# Redesigning a minibinder against the putative oxidoreductase MSMEI_2347

The target was MSMEI_2347, a putative oxidoreductase from Lactobacillales. The sequence used may represent a single domain of the protein.

Target sequence: MFPETRHFSAGVVHQINDLVQTQQVVEDGLEVGYRLVDTAQVYGNEQAVGDAIKHSNIPREDIFVTSKIWVDDYGYDATLKAFDETMKKLQLDYLDLYLIHKPYNDYYGTWRAMERLYKEGRMRQQLLERTSS

The starting minibinder had 68 residues: QEIVEKEIEISLDPSLEEILEKMSNATGLDVDSPDVDWSIQYMPGLVEVKVYDKENNITYLLKMRKVQ

Structure prediction before any mutation:
């Protein structure tokens, strides 16, 4: 259940090779009222997204932040490590939504790691998607 | 264009295997089929599953309520 909130995806900014430009685009989106921020490990821009959120001075609870684990880090232990690195870059205490985009490799292990992180209060929701396109 | 909504009982702390099995049983679809898209969202008190049957253009919205 997502509210009628303008969606801001850091995936659009993935085509921007400059982290300073990435930070500016996210800050501009937050300034104009966007509150859903979507990034991913593989985009390579999580630190710039985190910097933008911090600089915005918007209360953390008013921003919905999504990130995604990359297939190379699937598995129980690898996911826990990848999540810690994502949270360091984002500079957040919790993530609103963490995604598995493809159900291959050891995605069962990744799901179990996400269940642990959920129980620890480090994420609010987890999502596993399978699309065949 | 058809939307089918179902409410399903599931374990209090369900494994991914249980979630996938109940999804398959509720829809009659093969979760590994290239003609089926799906997502599983784990939320407080609820597992929300969406399944799209491309061949028949049917969307299933499954709300799996955790029970003991």
């Amino acid at each position: 259940m997502f509210p009628e909130t303008r969606h801001f995806s850091a995936g659009v900014v993935h085509q921007i090779n400059d982290l300073v430009q990435t930070q500016q685009v996210v800050e501009d989106g937050l300034e104009v009222g966007y509150r859903l921020v979507d990034t991913a490990q593989v985009y390579g821009n999580e630190q710039a997204v985190g910097d933008a959120i911090k600089h915005s001075n918007i209360p953390r609870e008013d921003i919905f932040v999504t990130s995604k684990i990359w297939v190379d880090d699937y598995g129980y232990d690898a996911t826990l490590k990848a999540f810690d690195e994502t949270m360091k870059k984002l500079q957040l205490d919790y993530l609103d939504l963490y995604l598995i985009h493809k159900p291959y490799n050891d995605y069962y292990g990744t799901w179990r790691a996400m269940e642990r992180l959920y129980k620890e209060g480090r994420m609010r929701q987890q999502l596993l998607e399978r699309t065949s396109s | 264009q058809e939307i089918v909504e179902k409410e399903i009982e599931i374990s209090l702390d369900p494994s991914l295997e249980e979630i996938l099995e109940k999804m398959s049983n509720a829809t009659g679809l093969d979760v590994d089929s290239p003609d089926v898209d799906w997502s599983i969202q784990y939320m407080p008190g609820l597992v929300e599953v969406k399944v799209y049957d491309k061949e028949n253009n049917i969307t299933y919205l499954l709300k799996m309520r955790k029970v003991q």

The binding site lay near the end of the target sequence. A helical stretch presented Tyr107, Tyr108, Trp111, Glu115, Tyr118 and Lys119. Beside it, a strand ran from Gln125 to Arg130 and continued into a loop at Thr131 and Ser132.

Each mutant was made from the working design, meaning the best sequence up to that point, and compared with it. All structures and effects on binding were computed rather than measured.

## P14L and V31P

Two binder loop residues changed together: Pro14, which grazed the target's Glu115, and Val31, which made marginal contact with its Arg130. The mutant scored about level with the starting design and was not kept. Pro31 made a backbone hydrogen bond to Arg130, while the binder's Asp13 lost its salt bridge to the target's Lys119. The gain and loss may have cancelled out.

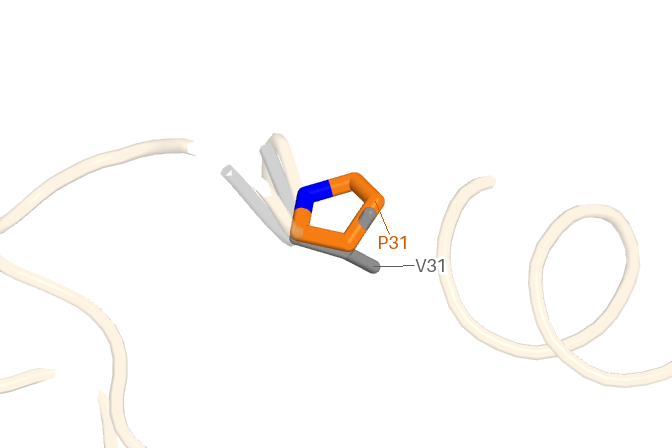
V31P, with the old side chain in gray and the new one in orange; target residues are blue in close-ups, but none was near enough to draw here. Here and below, any dashes link polar atoms that lie close in one sampled model; the text follows the consensus of the predictions, so the two can differ.

## D37E

Asp37, on the binder's second strand, rested against the target's Thr131 and hydrogen-bonded to Ser132, including its backbone. Lengthening it to glutamate left predicted affinity essentially unchanged, so aspartate stayed. Glu37 preserved those interactions and also leaned against Ser132, but the binder's Pro34 lost its backbone hydrogen bond to that serine. Either acid seemed able to serve here.

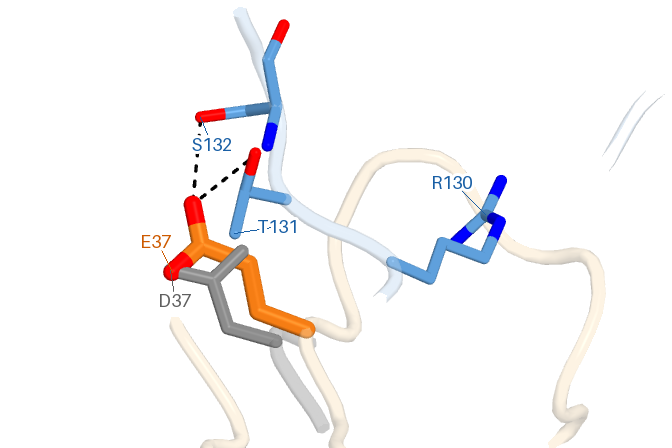
D37E beside the target's Arg130, Thr131 and Ser132.

## W38D and Y42G

This mutant replaced two aromatic residues on the second strand. Trp38 lay against the target's Leu128 and Arg130, and Tyr42 against its Trp111, Tyr118 and Gln126. Their backbones also paired with those of Arg130 and Gln126, respectively.

The mutant scored far below the working design and was discarded. It could not be placed reliably on the target. Losing nonpolar surface was a plausible cause, but this result alone could not separate the two substitutions.

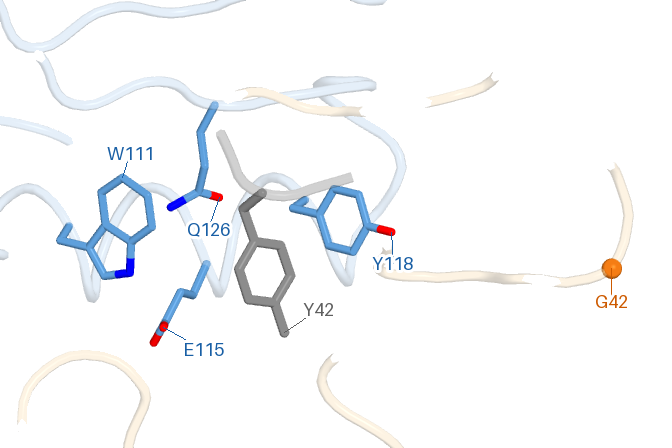
Y42G in the double mutant, overlaid on the earlier design's pose, with the target's Trp111, Glu115, Tyr118 and Gln126.

## Y42G

Next, Tyr42 alone became glycine, removing the ring that met the target's Trp111, Tyr118 and Gln126. This substitution was expected to enhance affinity, and the mutant became the working design.

Gly42 retained only the backbone hydrogen bond with Gln126. The contacts did not explain the gain, though the bulky ring may have hindered a comfortable fit between the strands. The result also implicated W38D in the preceding loss.

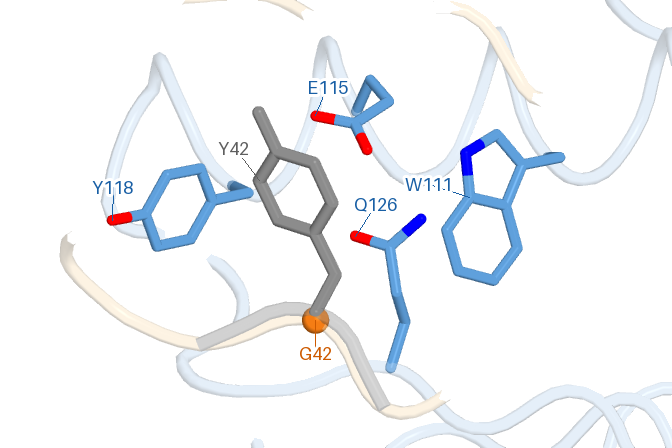
Y42G with the target's Trp111, Glu115, Tyr118 and Gln126.

## D13N and L16Q

The binder's Asp13 formed a salt bridge with the target's Lys119 while sitting near the like-charged Glu115. Leu16, on the binder's first helix, nestled among the target's Tyr107, Tyr108, Trp111 and Leu128. Replacing both with amides was expected to reduce affinity sharply, and neither substitution was kept.

No dependable binding arrangement emerged. Glutamine was probably a poor match for that hydrophobic cluster, although removing Asp13's charge could also have contributed.

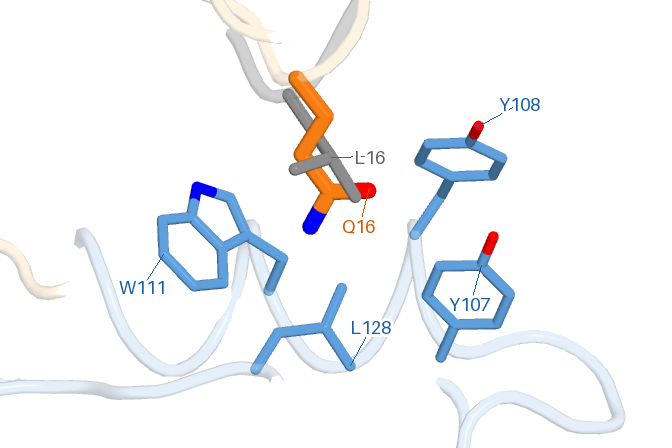
L16Q among the target's Tyr107, Tyr108, Trp111 and Leu128.

## S33N

Ser33, in a binder loop, made a backbone hydrogen bond to the target's Arg130. With asparagine there, the mutant scored about the same, and the working design stood. Asn33 made the same bond, as might be expected of an interaction that did not use the binder's side chain.

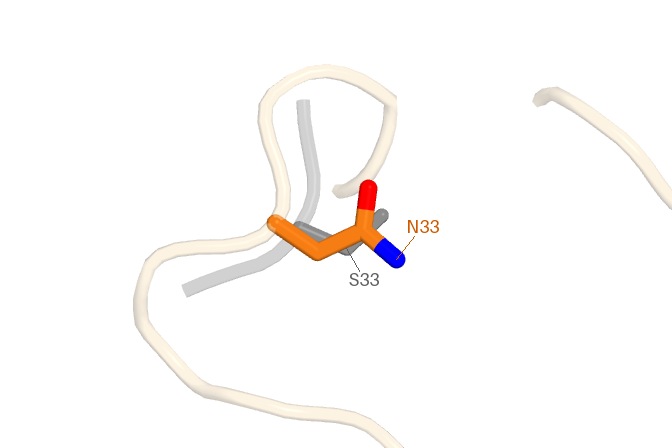
S33N, with no target residue near enough to draw.

## E17Y

Glu17, on the binder's first helix, lay against the target's Tyr108. The tyrosine mutant scored below the working design and was dropped. Tyr17 still touched Tyr108, so the contacts offered no clear explanation. Glutamate may simply have suited the helix and surrounding water better.

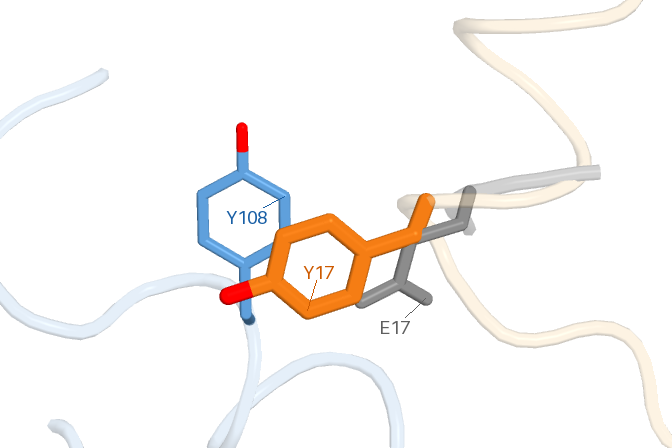
E17Y next to the target's Tyr108.

## L29V and Q41H

The binder's loop residue Leu29 had no consistent contact with the target. Gln41, on the second strand, hydrogen-bonded to the target's Gln125 and rested against Leu127. Together, the substitutions scored above the working design, and both were carried forward.

Val29 remained off the interface, while His41 kept both of glutamine's interactions. A more rigid ring might have held those contacts better, but an effect of Val29 on the binder's fold could not be excluded.

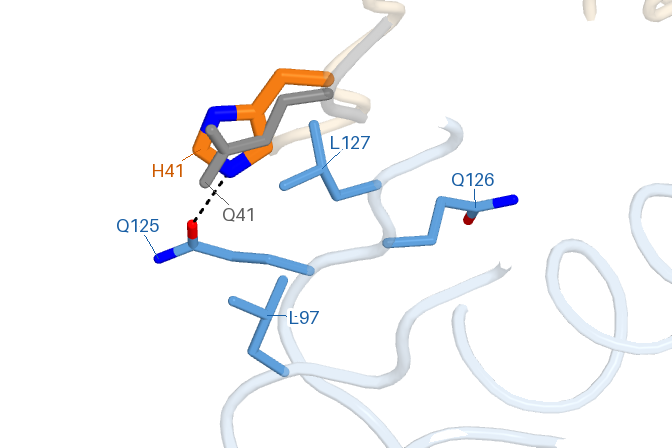
Q41H with the target's Leu97, Gln125, Gln126 and Leu127.

## W38D

Here the only substitution was at the binder's Trp38, which covered the target's Leu128 and Arg130 and paired with the latter's backbone. Aspartate was expected to reduce affinity greatly, so tryptophan stayed. The modelled complex was too uncertain to interpret. In this sequence, a small charged residue apparently could not replace the large ring, even with an arginine nearby.

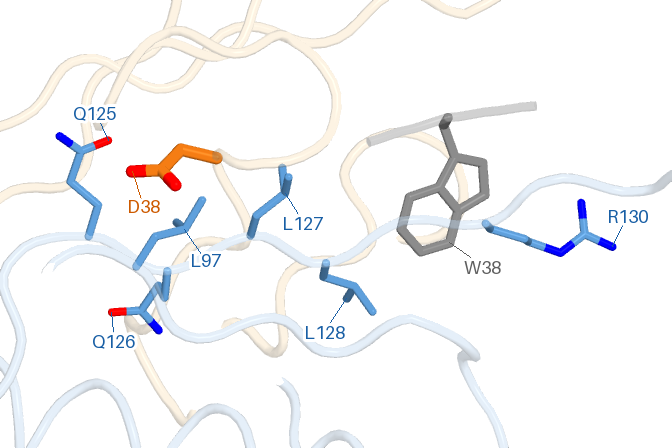
W38D overlaid on the earlier design's pose, with the target's Leu97, Gln125 to Leu128, and Arg130.

## D35K and M64L

Neither Asp35, in a binder loop, nor Met64, on its fourth strand, touched the target consistently. Changing both made no appreciable difference to predicted affinity, and the pair was not retained. Lys35 and Leu64 also stayed clear of the target, which probably explained why even a charge reversal was tolerated.

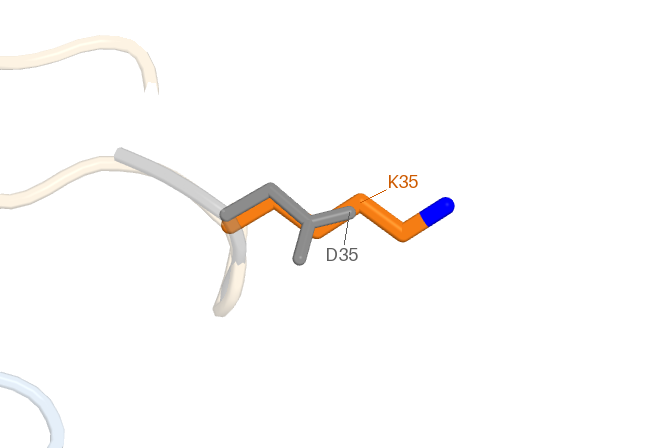
D35K, with no target residue within drawing distance.

## H41V

The binder's His41 hydrogen-bonded to the target's Gln125 and lay against Leu127. With valine in its place, the mutant scored far below the working design and was rejected.

Val41 still touched Leu127 but could not form the hydrogen bond, and the binder's Asp13 now sat near the target's like-charged Glu115. Since glutamine and histidine both bonded to Gln125, the missing polar contact was the likeliest cause.

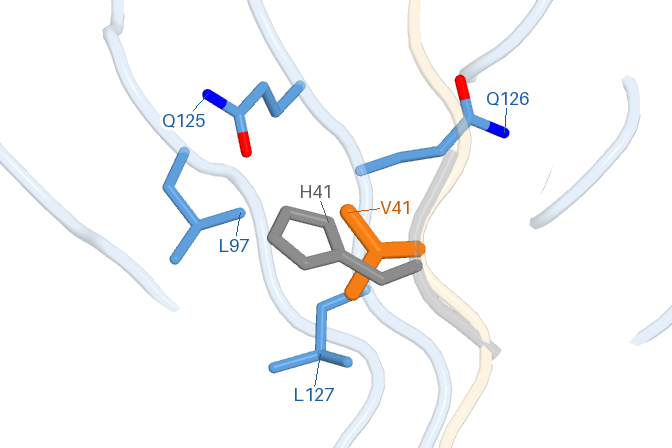
H41V with the target's Leu97, Gln125, Gln126 and Leu127.

## I40K

Ile40, midway along the binder's second strand, contacted the target's Trp111 and Leu128 and paired with the Leu128 backbone. A large reduction in affinity was expected for lysine, so isoleucine remained. The mutant had no well-defined position on the target, probably because burying a charge between two hydrophobic side chains was too costly.

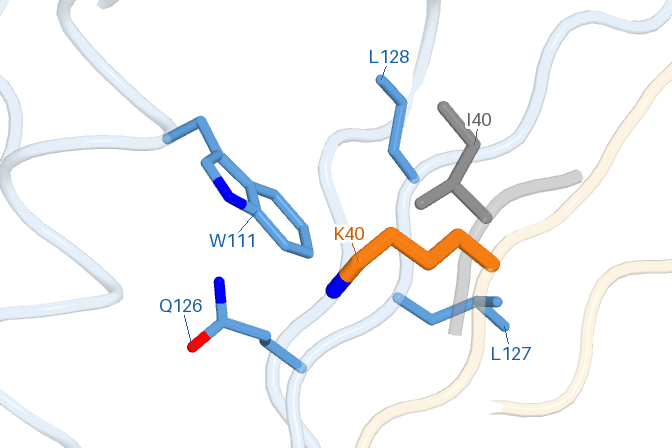
I40K beside the target's Trp111, Gln126, Leu127 and Leu128.

## L16Y and K66R

The binder's Leu16 occupied the cluster formed by the target's Tyr107, Tyr108, Trp111 and Leu128. Lys66, on the binder's fourth strand, only brushed the target's Tyr118. This mutant scored far below the working design and was set aside.

Tyr16 kept leucine's neighbors, while Arg66 settled against Tyr118 and formed a salt bridge with the target's Glu115. However, the binder's Leu20 lost contact with Tyr108, and its Asp13 came near Glu115. The larger residue at position 16 may have shifted the helix, though neither substitution was tested alone.

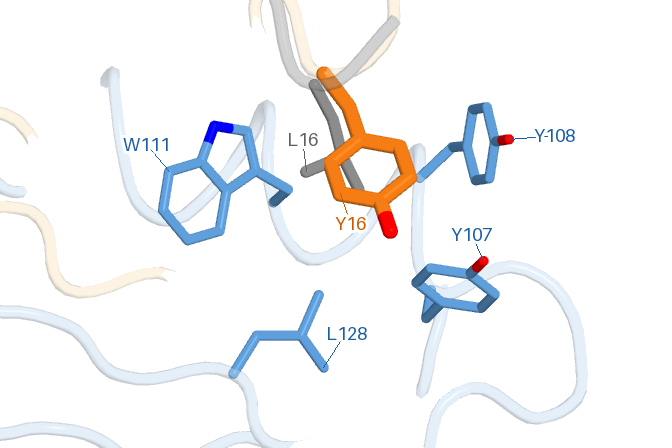
L16Y among the target's Tyr107, Tyr108, Trp111 and Leu128.

## I19G and W38Y

Ile19, on the binder's first helix, touched the target's Trp111, while Trp38 lay against the target's Leu128 and Arg130. The two substitutions were expected to reduce affinity substantially and were not kept. No trustworthy complex was predicted. Glycine removed a hydrophobic side chain and may have destabilized the helix, but the smaller ring at position 38 could have shared the blame.

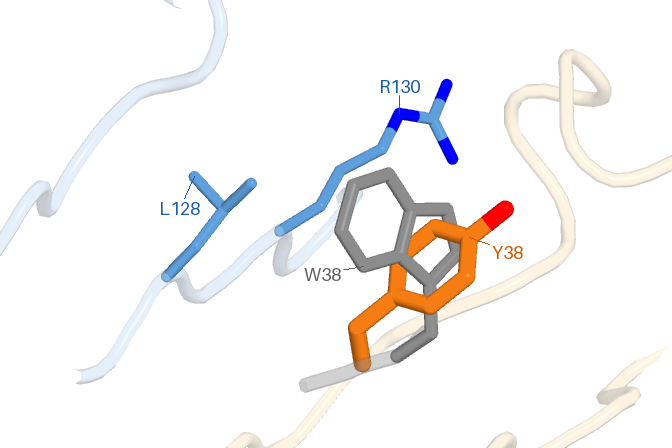
W38Y overlaid on the earlier design's pose, with the target's Leu128 and Arg130.

## V36T

Val36, on the binder's second strand, made a backbone hydrogen bond to the target's Arg130. The threonine mutant scored on a par with the working design, which kept its valine. Thr36 preserved the bond, and its similar branched shape probably made it easy to accommodate.

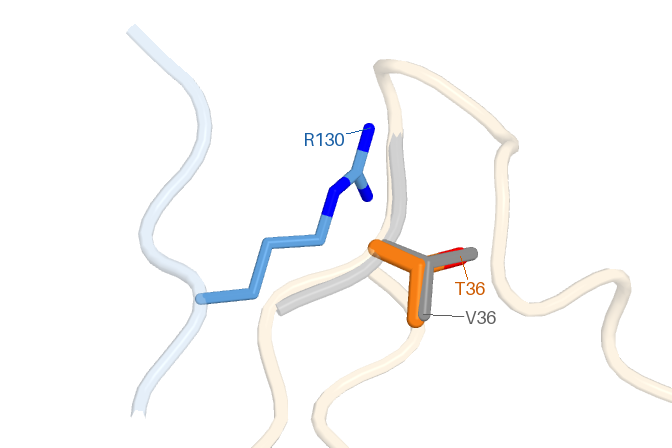
V36T next to the target's Arg130.

## W38D and L46N

This mutant changed the binder's Trp38, still lying against the target's Leu128 and Arg130, together with Leu46, a third-strand residue with no persistent target contact. It scored above the working design and replaced it.

Asp38 kept the backbone pairing and side-chain contact with Arg130 and added a salt bridge to it. The binder's Asp32 also formed a salt bridge with that arginine, while backbone bonds to it from Asp32, Ser33 and Val36 disappeared. Elsewhere, the binder's Pro14 gained a backbone hydrogen bond to the target's Trp111, and its Asp13 approached the target's Glu115.

W38D alone had scored far below the same working design, so L46N made the difference when aspartate was present. Asn46 did not engage the target. It may have altered the binder's sheet in a way that accommodated Asp38, although L46N was never tested by itself.

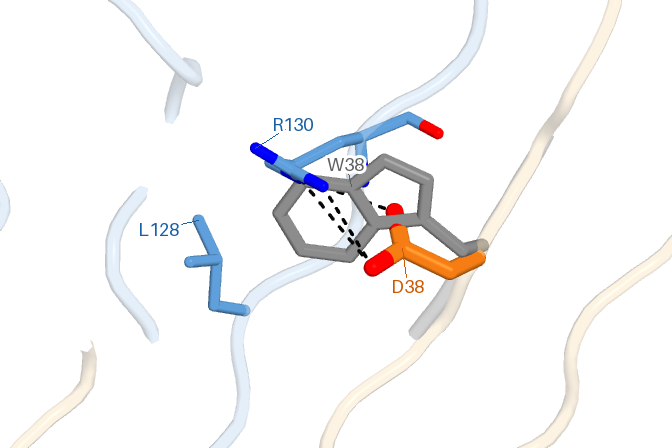
W38D with the target's Leu128 and Arg130.

## I19V and D37G

The binder's Ile19 contacted the target's Trp111, and its Asp37 met the target's Thr131 and hydrogen-bonded to Ser132. Shrinking both was expected to reduce affinity steeply, so neither substitution was adopted. The mutant's placement was uncertain. Glycine could not supply aspartate's side-chain bonds and may have loosened the strand, while valine may have reached Trp111 less well. Their effects could not be separated.

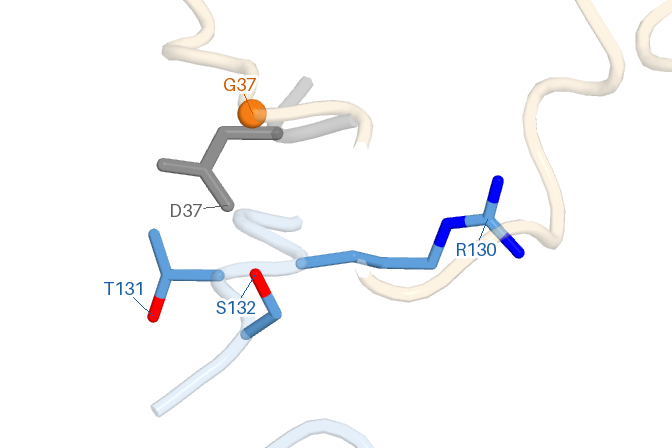
D37G overlaid on the earlier design's pose, with the target's Arg130, Thr131 and Ser132.

## D38F

The binder's Asp38 lay against the target's Arg130, holding it through backbone pairing and a salt bridge. With phenylalanine there, the mutant scored below the working design, so aspartate stayed.

Phe38 kept the pairing and contact but lost the salt bridge. The binder's Asp32 and Ser33 regained backbone bonds to Arg130, and its Ile40 touched the target's Leu128 again. Meanwhile, its Pro14 lost the bond to Trp111, and its Asp13 eased away from Glu115 and lay less closely against Lys119. With Asn46 present, charge pairing seemed more useful at position 38 than this aromatic ring.

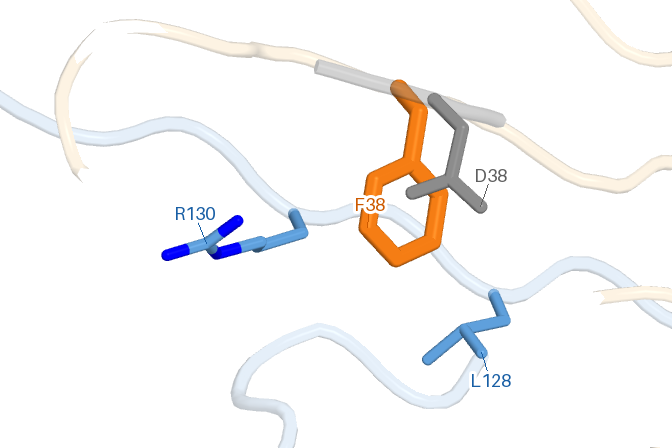
D38F with the target's Leu128 and Arg130.

## The final design

The best design carried L29V, W38D, Q41H, Y42G and L46N. It scored far above the starting design, and its interface was predicted with confidence.

Final sequence: QEIVEKEIEISLDPSLEEILEKMSNATGVDVDSPDVDDSIHGMPGNVEVKVYDKENNITYLLKMRKVQ

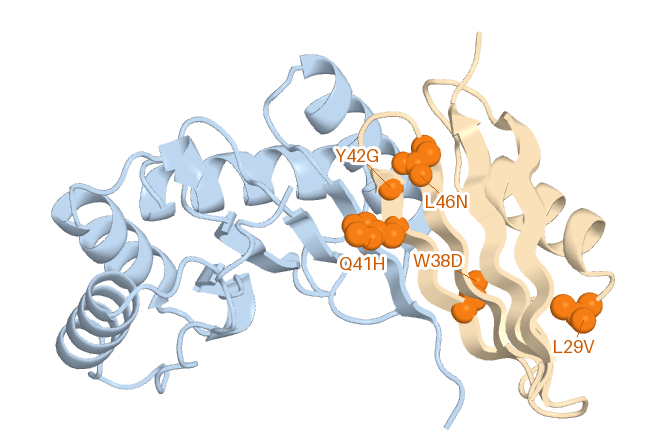
The whole final complex, with the target in pale blue, the binder in pale orange and side chains that differ from the start as orange spheres.

## What this target wants from a binder

The predictions favored a binder strand paired with the target's strand, with binder positions 38, 40 and 42 bonding to the backbones of Arg130, Leu128 and Gln126. Position 40 suited a hydrophobic isoleucine facing the target's Trp111, while position 42 did better with glycine than tyrosine. Position 41 called for a side chain able to hydrogen-bond to the target's Gln125, and either acid at position 37 could engage its Ser132.

On the binder's helix, the favored designs kept Leu16, Ile19 and Leu20 against the target's aromatic patch, with Glu17 beside its Tyr108. Around the target's Arg130, the best design used salt bridges from Asp32 and Asp38. Aspartate at position 38 was favored only alongside Asn46; with Leu46, tryptophan did far better.

The predictions argued against lysine at binder position 40, valine at 41 and tyrosine at 17. Less certainly, because they came in pairs, they also discouraged a polar or bulky residue at 16 and smaller residues at 19 and 37.